The target, an MmcQ/YjbR family DNA-binding protein from Micromonosporaceae: MVTWDRVCDLVSVLPEVEQGISYGTPACKIRGKLFARLLEDGERIAIFTHEREALLAAAPQTYTVPAHYANYPMVVVALDTADPVELSELLTESWRIRAPKRLAATLPR

The starting design, a 92-residue minibinder: SEEEKREQKERALELLAALFSRNRRERRIFSRNLPRIREELEAWLSQPASERTPASYSRLFRQIYRRLREEYEREREREGGGGGGEEEEEEE

Structure prediction before any mutation:
């Protein structure tokens, strides 16, 4: 089972991660830009992704796109069904999407 | 069971085909990659049940999706050439 604390541990290896509050809930930021946010239910997170269609197709029980997020390159992840290894990969990509390109390039793929 | 594996393979193929169905270039790229995609699905299905997790399935989908999207972009750029990005339409 993944909790927000586990999410924080997974992102702690990424450069310059900041923890804070966005929209009233815990969030992870990179140079002031949100890349992961705990939703108000404490059970789901929102992250950035370019692979939303594949995630929805492969695992609709874990990945959803509520109407609020439909016009952003984002997906909502259910933490109780998320795999920590896959989640680590997705969090890293979310960080890359939001980080300055020069900084993102310092992290090998 | 063998029947369950066959059904899962066919469903996965349908889902992936749908992701690459919006235009002729997408359909051509999917069709061209279909043999390799079948091999990748068979390889995943040949693993023990403990390895066939929802996450590994999702990871396989992401890997295939990313590869075909990159091929789409490379092909589009090559066919558009000459600094203009001209879109090329295929004949029937």

The site was a mostly helical patch of the target, where the small side chains of Ala54, Ala57 and Ala58 and the larger Leu55 and Leu90 lay among the acidic Glu51, Glu53, Asp83, Glu86 and Glu89. The binder faced it with helices 1 and 3.

None of these binders was made or assayed, so all structures and binding effects are predictions. Each variant was compared with its parent, the best design up to that point.

## Variant 1: Tyr57Arg and Arg62Gln

In binder helix 3, Tyr57 rested on target Ala58, while Arg62 lay against target Glu51, Leu55, Glu86 and Leu90 and formed salt bridges with Glu86 and Glu89. The predicted interaction suffered greatly from the two substitutions, and no reliable pose emerged. Losing an aromatic contact or a well-placed charge could each explain this.

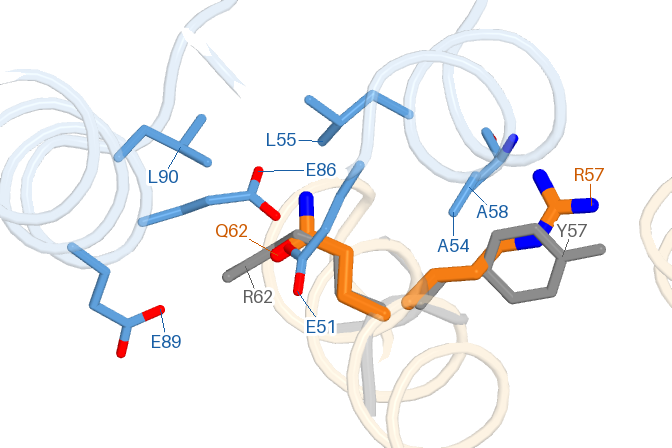
Tyr57Arg and Arg62Gln on the parent's pose near target Ala58, Glu86 and Glu89, with old side chains gray, new ones orange and target residues blue. Only one of the repeated predictions is pictured each time, with dashes for its possible hydrogen bonds; the text counts only contacts that most of the models share.

## Variant 2: Leu15Gly

Leu15, in binder helix 1, packed against target Ala57. The predicted effect of glycine here was strongly unfavorable. Gly15 only grazed Ala57, and neighboring contacts rearranged. Glycine has no side chain to cover a methyl group and tends to destabilize helices, and both drawbacks may have mattered.

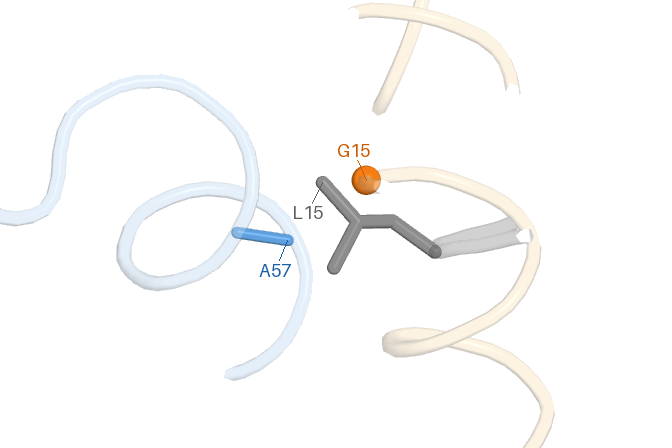
Leu15Gly beside target Ala57.

## Variant 3: Leu19Ile

One turn along, binder Leu19 leaned on target Glu53. The isoleucine variant outperformed its parent in predicted binding and became the new parent. Ile19 touched the same glutamate, so the contacts did not explain the gain, though branching closer to the backbone may have given a better fit.

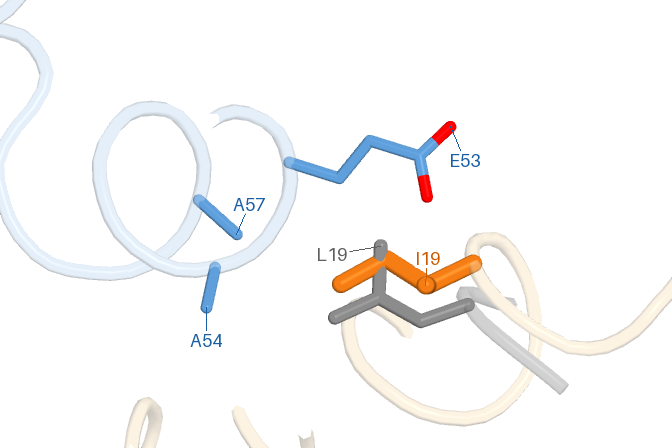
Leu19Ile with target Glu53, Ala54 and Ala57.

## Variant 4: Glu90Trp

The binder's Glu90, in helix 4, had no lasting contact with the target. With tryptophan there, the modelled grip stayed about the same, and the parent was kept. Trp90 found no steady partner either, so its large ring presumably had nothing to cover.

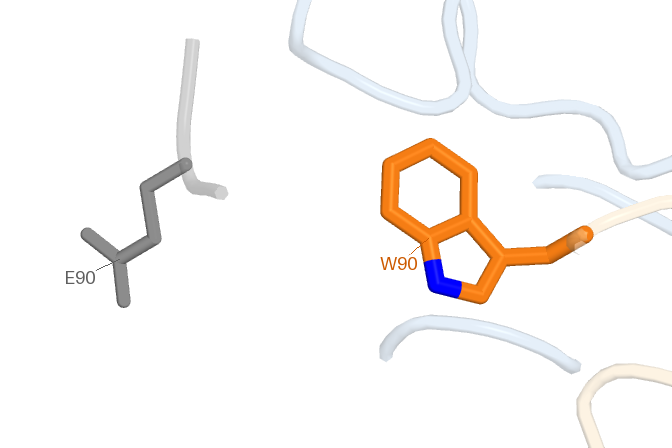
Glu90Trp, with the parent laid onto the variant's pose and no target residue close enough to draw.

## Variant 5: Glu89Asp

The binder's own Glu89, also in helix 4, likewise lacked a steady target partner. Shortening it to aspartate amounted to a roughly neutral substitution for predicted binding and was not retained. Asp89 brushed target Arg98 and binder Ile19 added a contact with target Ala54, apparently too little to matter.

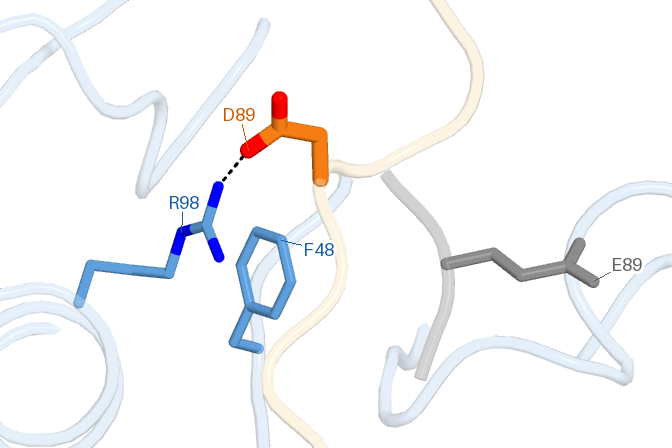
Binder Glu89Asp near target Phe48 and Arg98, with the parent laid onto the variant's pose.

## Variant 6: Ala55Tyr and Arg62Asn

Binder Ala55, in helix 3, sat against target Asp83, and Arg62 bridged to target Glu86 and Glu89. With both substitutions in place, predicted binding fell steeply, leaving no credible pose. Tyrosine may have crowded Asp83, and the short, neutral asparagine could not form salt bridges, but the two effects were inseparable.

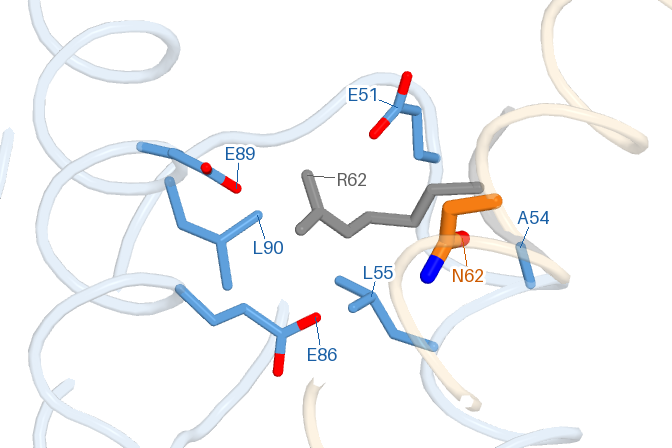
Arg62Asn on the parent's pose, near target Leu55, Glu86 and Glu89.

## Variant 7: Arg22Val and Ser58Thr

Arg22, in a binder loop, formed a salt bridge with target Glu53, and Ser58, in helix 3, hydrogen-bonded to target Glu86. The predicted interaction benefited, and this variant became the parent, carrying both substitutions alongside Ile19.

Val22 made no persistent target contact, whereas Thr58 packed against target Ala58 and Glu86. Binder Arg66 also came to lie against target Glu51, while Arg62 stopped packing on Glu86. Threonine's extra methyl group plausibly suited the alanine surface, although neither substitution was tried alone.

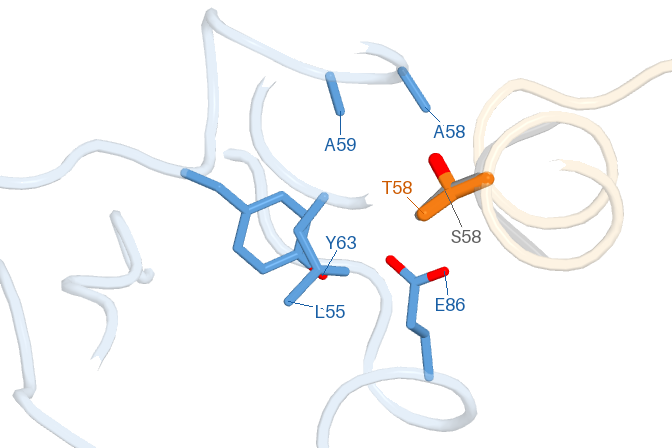
Ser58Thr among target Leu55, Ala58, Tyr63 and Glu86.

## Variant 8: Arg66His

Arg66, in binder helix 3, both lay against target Glu51 and paired with its charge. The computed effect of histidine was highly unfavorable for binding. Shorter and mostly uncharged, His66 kept no regular target contact. A new salt bridge from binder Arg69 to target Glu53 evidently did not compensate.

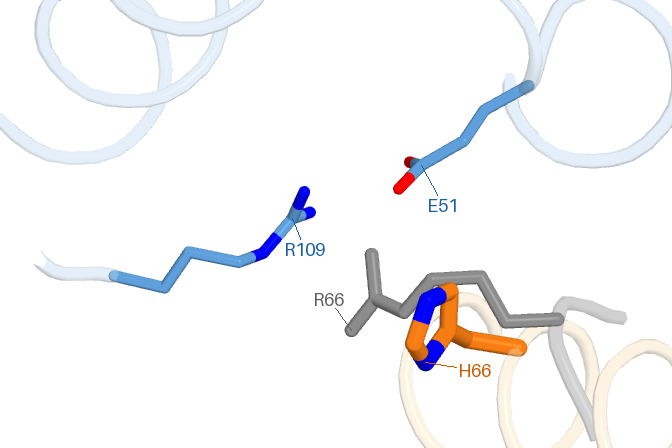
Arg66His with target Glu51 and Arg109.

## Variant 9: Ile19Ser and Thr58Arg

Binder Ile19 rested on target Glu53, and Thr58 on target Ala58 and Glu86. The doubly substituted binder fell far short of its parent in predicted binding.

Ser19 only skimmed target Ala57, while Arg58 formed a salt bridge with Glu86 but no longer packed on Ala58. The pose shifted, pulling binder Leu15 and Tyr57 off their target alanines. The added charge pair seemingly could not repay the lost packing, whichever substitution was responsible.

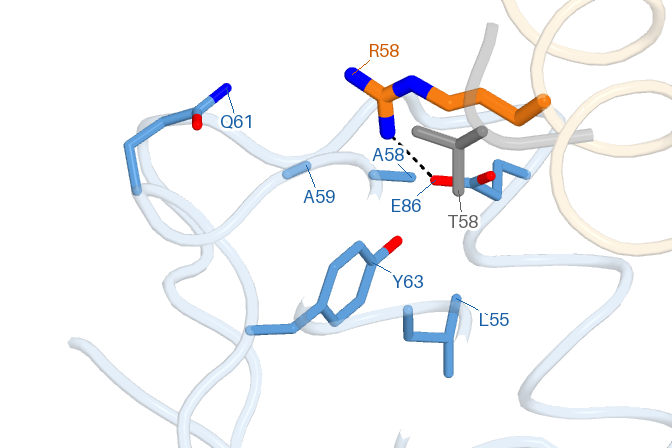
Thr58Arg near target Leu55, Ala58 and Glu86.

## Variant 10: Phe61Ser

Phe61, in binder helix 3, covered target Ala57 and Ala58. Once serine replaced it, the modelled hold loosened drastically, and the binder could not be placed with confidence. A small polar side chain probably left both methyl groups uncovered.

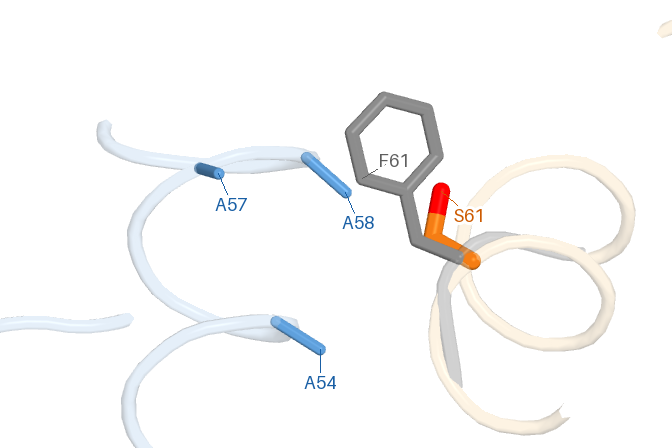
Phe61Ser on the parent's pose, facing target Ala54, Ala57 and Ala58.

## Variant 11: Ala55Gly and Tyr57Leu

Binder Ala55 touched target Asp83, and Tyr57 touched target Ala58. Together the substitutions were a major downgrade to predicted binding and gave no dependable pose. Glycine may have weakened helix 3, or leucine may have been a poor stand-in for a flat ring.

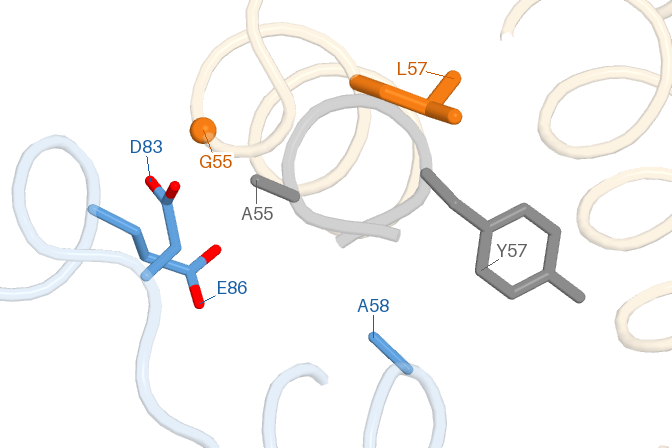
Ala55Gly and Tyr57Leu with target Ala58, Asp83 and Glu86.

## Variant 12: Arg62His and Arg66Ala

In this parent, binder Arg62 packed on target Glu51 and Leu55 and formed salt bridges with Glu51 and Glu89, while Arg66 also paired with Glu51. With both replaced, predicted binding dropped sharply and the pose became uncertain. The likely cause was the removal of two positive charges from an acidic surface.

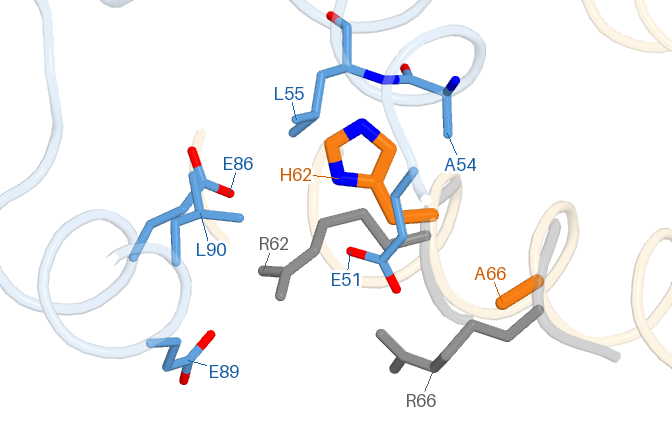
Arg62His and Arg66Ala on the parent's pose, near target Glu51, Leu55 and Glu89.

## Variant 13: Arg59Asn

Arg59, in binder helix 3, formed a salt bridge with target Glu89. The predicted interaction suffered badly with asparagine, and no convincing pose remained. Because this substitution came alone, it suggested that arginine's charge or reach mattered even though Arg62 shared the same partner.

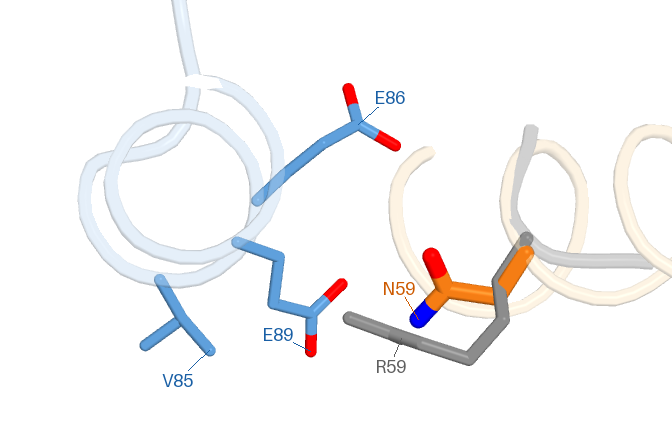
Arg59Asn on the parent's pose, by target Val85, Glu86 and Glu89.

## Variant 14: Tyr57Met and Arg62Tyr

Binder Tyr57 lay on target Ala58, and Arg62 spanned target Glu51, Leu55 and Glu89. The predicted effect of this pair was severely unfavorable, with no trustworthy pose. Tyrosine offered bulk without charge and methionine a flexible chain in place of a ring, and either may have been costly.

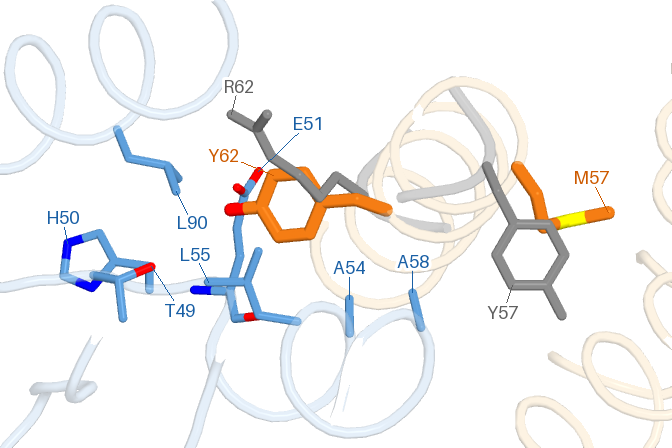
Tyr57Met and Arg62Tyr on the parent's pose, near target Glu51, Leu55 and Ala58.

## Variant 15: Phe61Tyr

This substitution added a hydroxyl group to the binder ring covering target Ala57 and Ala58. The variant greatly underperformed its parent in predicted binding.

Tyr61 kept both contacts and also reached target Ala54, but binder Arg62 and Tyr65 stopped packing against target Glu51. Perhaps the hydroxyl was hard to bury among alanines and displaced its neighbors. Taken with the serine result, this pointed to a need for a large, wholly nonpolar side chain.

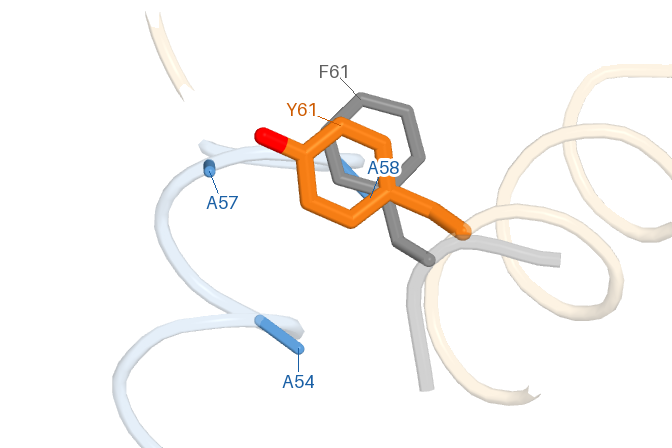
Phe61Tyr over target Ala54, Ala57 and Ala58.

## Variant 16: Arg62Tyr and Tyr65His

Binder Arg62 bridged target Glu51 and Glu89. A turn away, Tyr65 packed on target Glu51, Glu53 and Ala54 and hydrogen-bonded to Glu53. With both substitutions present, the computed grip slackened greatly and no pose was well supported. Histidine may have lacked tyrosine's reach, but losing Arg62 could have sufficed.

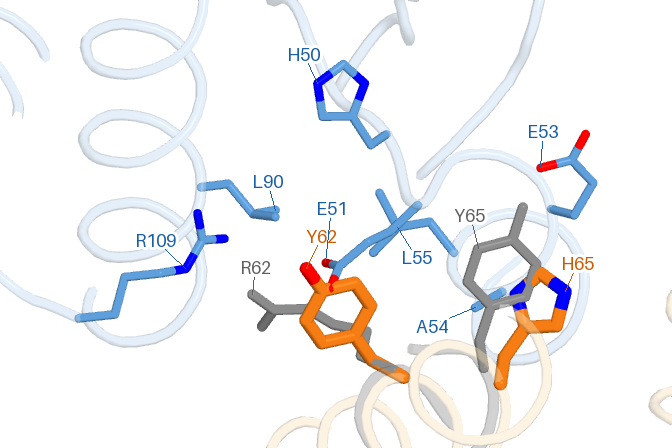
Arg62Tyr and Tyr65His on the parent's pose, near target Glu51, Glu53, Ala54 and Leu55.

## Variant 17: Ile19His

Binder Ile19 sat against target Glu53. Histidine was a downgrade to predicted binding, though a milder one than the other losses.

His19 touched target Glu53, Leu56 and Ala57, but the pose moved, and binder Arg62 and Tyr65 lost their packing on target Leu55 and Glu51, respectively. The polar ring apparently gained local contacts at the expense of helix 3.

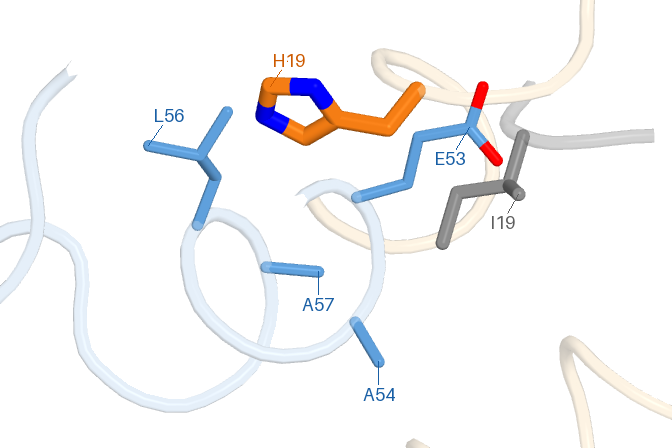
Ile19His with target Glu53, Ala54, Leu56 and Ala57.

## What the target wanted

The best design was variant 7, carrying Leu19Ile, Arg22Val and Ser58Thr. It had a confidently modelled interface and far better predicted binding than the starting design.

Its sequence: SEEEKREQKERALELLAAIFSVNRRERRIFSRNLPRIREELEAWLSQPASERTPASYTRLFRQIYRRLREEYEREREREGGGGGGEEEEEEE

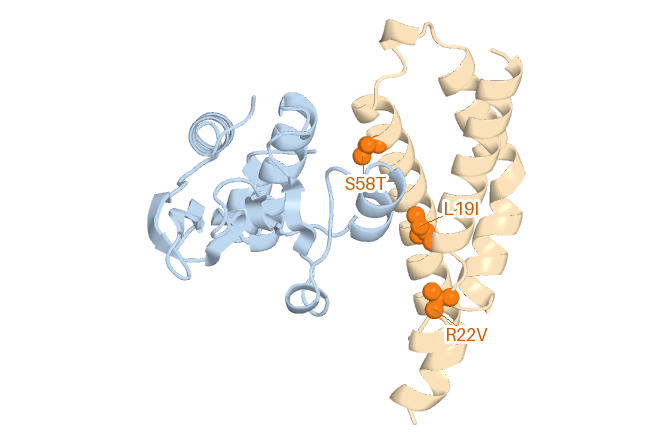
The final complex, with the target pale blue, the binder pale orange and the side chains changed from the start as orange spheres.

The predictions favored nonpolar cover for target Ala57 and Ala58, supplied by binder Leu15 and, most exactingly, Phe61. At binder position 19, isoleucine was preferred to leucine or histidine against target Glu53. Threonine at 58 appeared to suit Ala58 and Glu86, though its benefit could not be separated from that of Val22.

They also favored long, positive side chains at binder positions 59, 62 and 66, facing target Glu89 and Glu51. Single substitutions supported Arg59 and Arg66, while every variant lacking Arg62 lost its pose but also carried a second change. On similarly paired evidence, the binder's small Ala55 and aromatic Tyr57 and Tyr65 were best kept.

The changes to avoid, by these predictions, were glycine in the contacting helices, polar groups at binder position 61, and shorter, uncharged replacements for the helix 3 arginines at the interface. The two substitutions in helix 4 offered little, and extra contacts at one residue did not help when the surrounding packing was lost.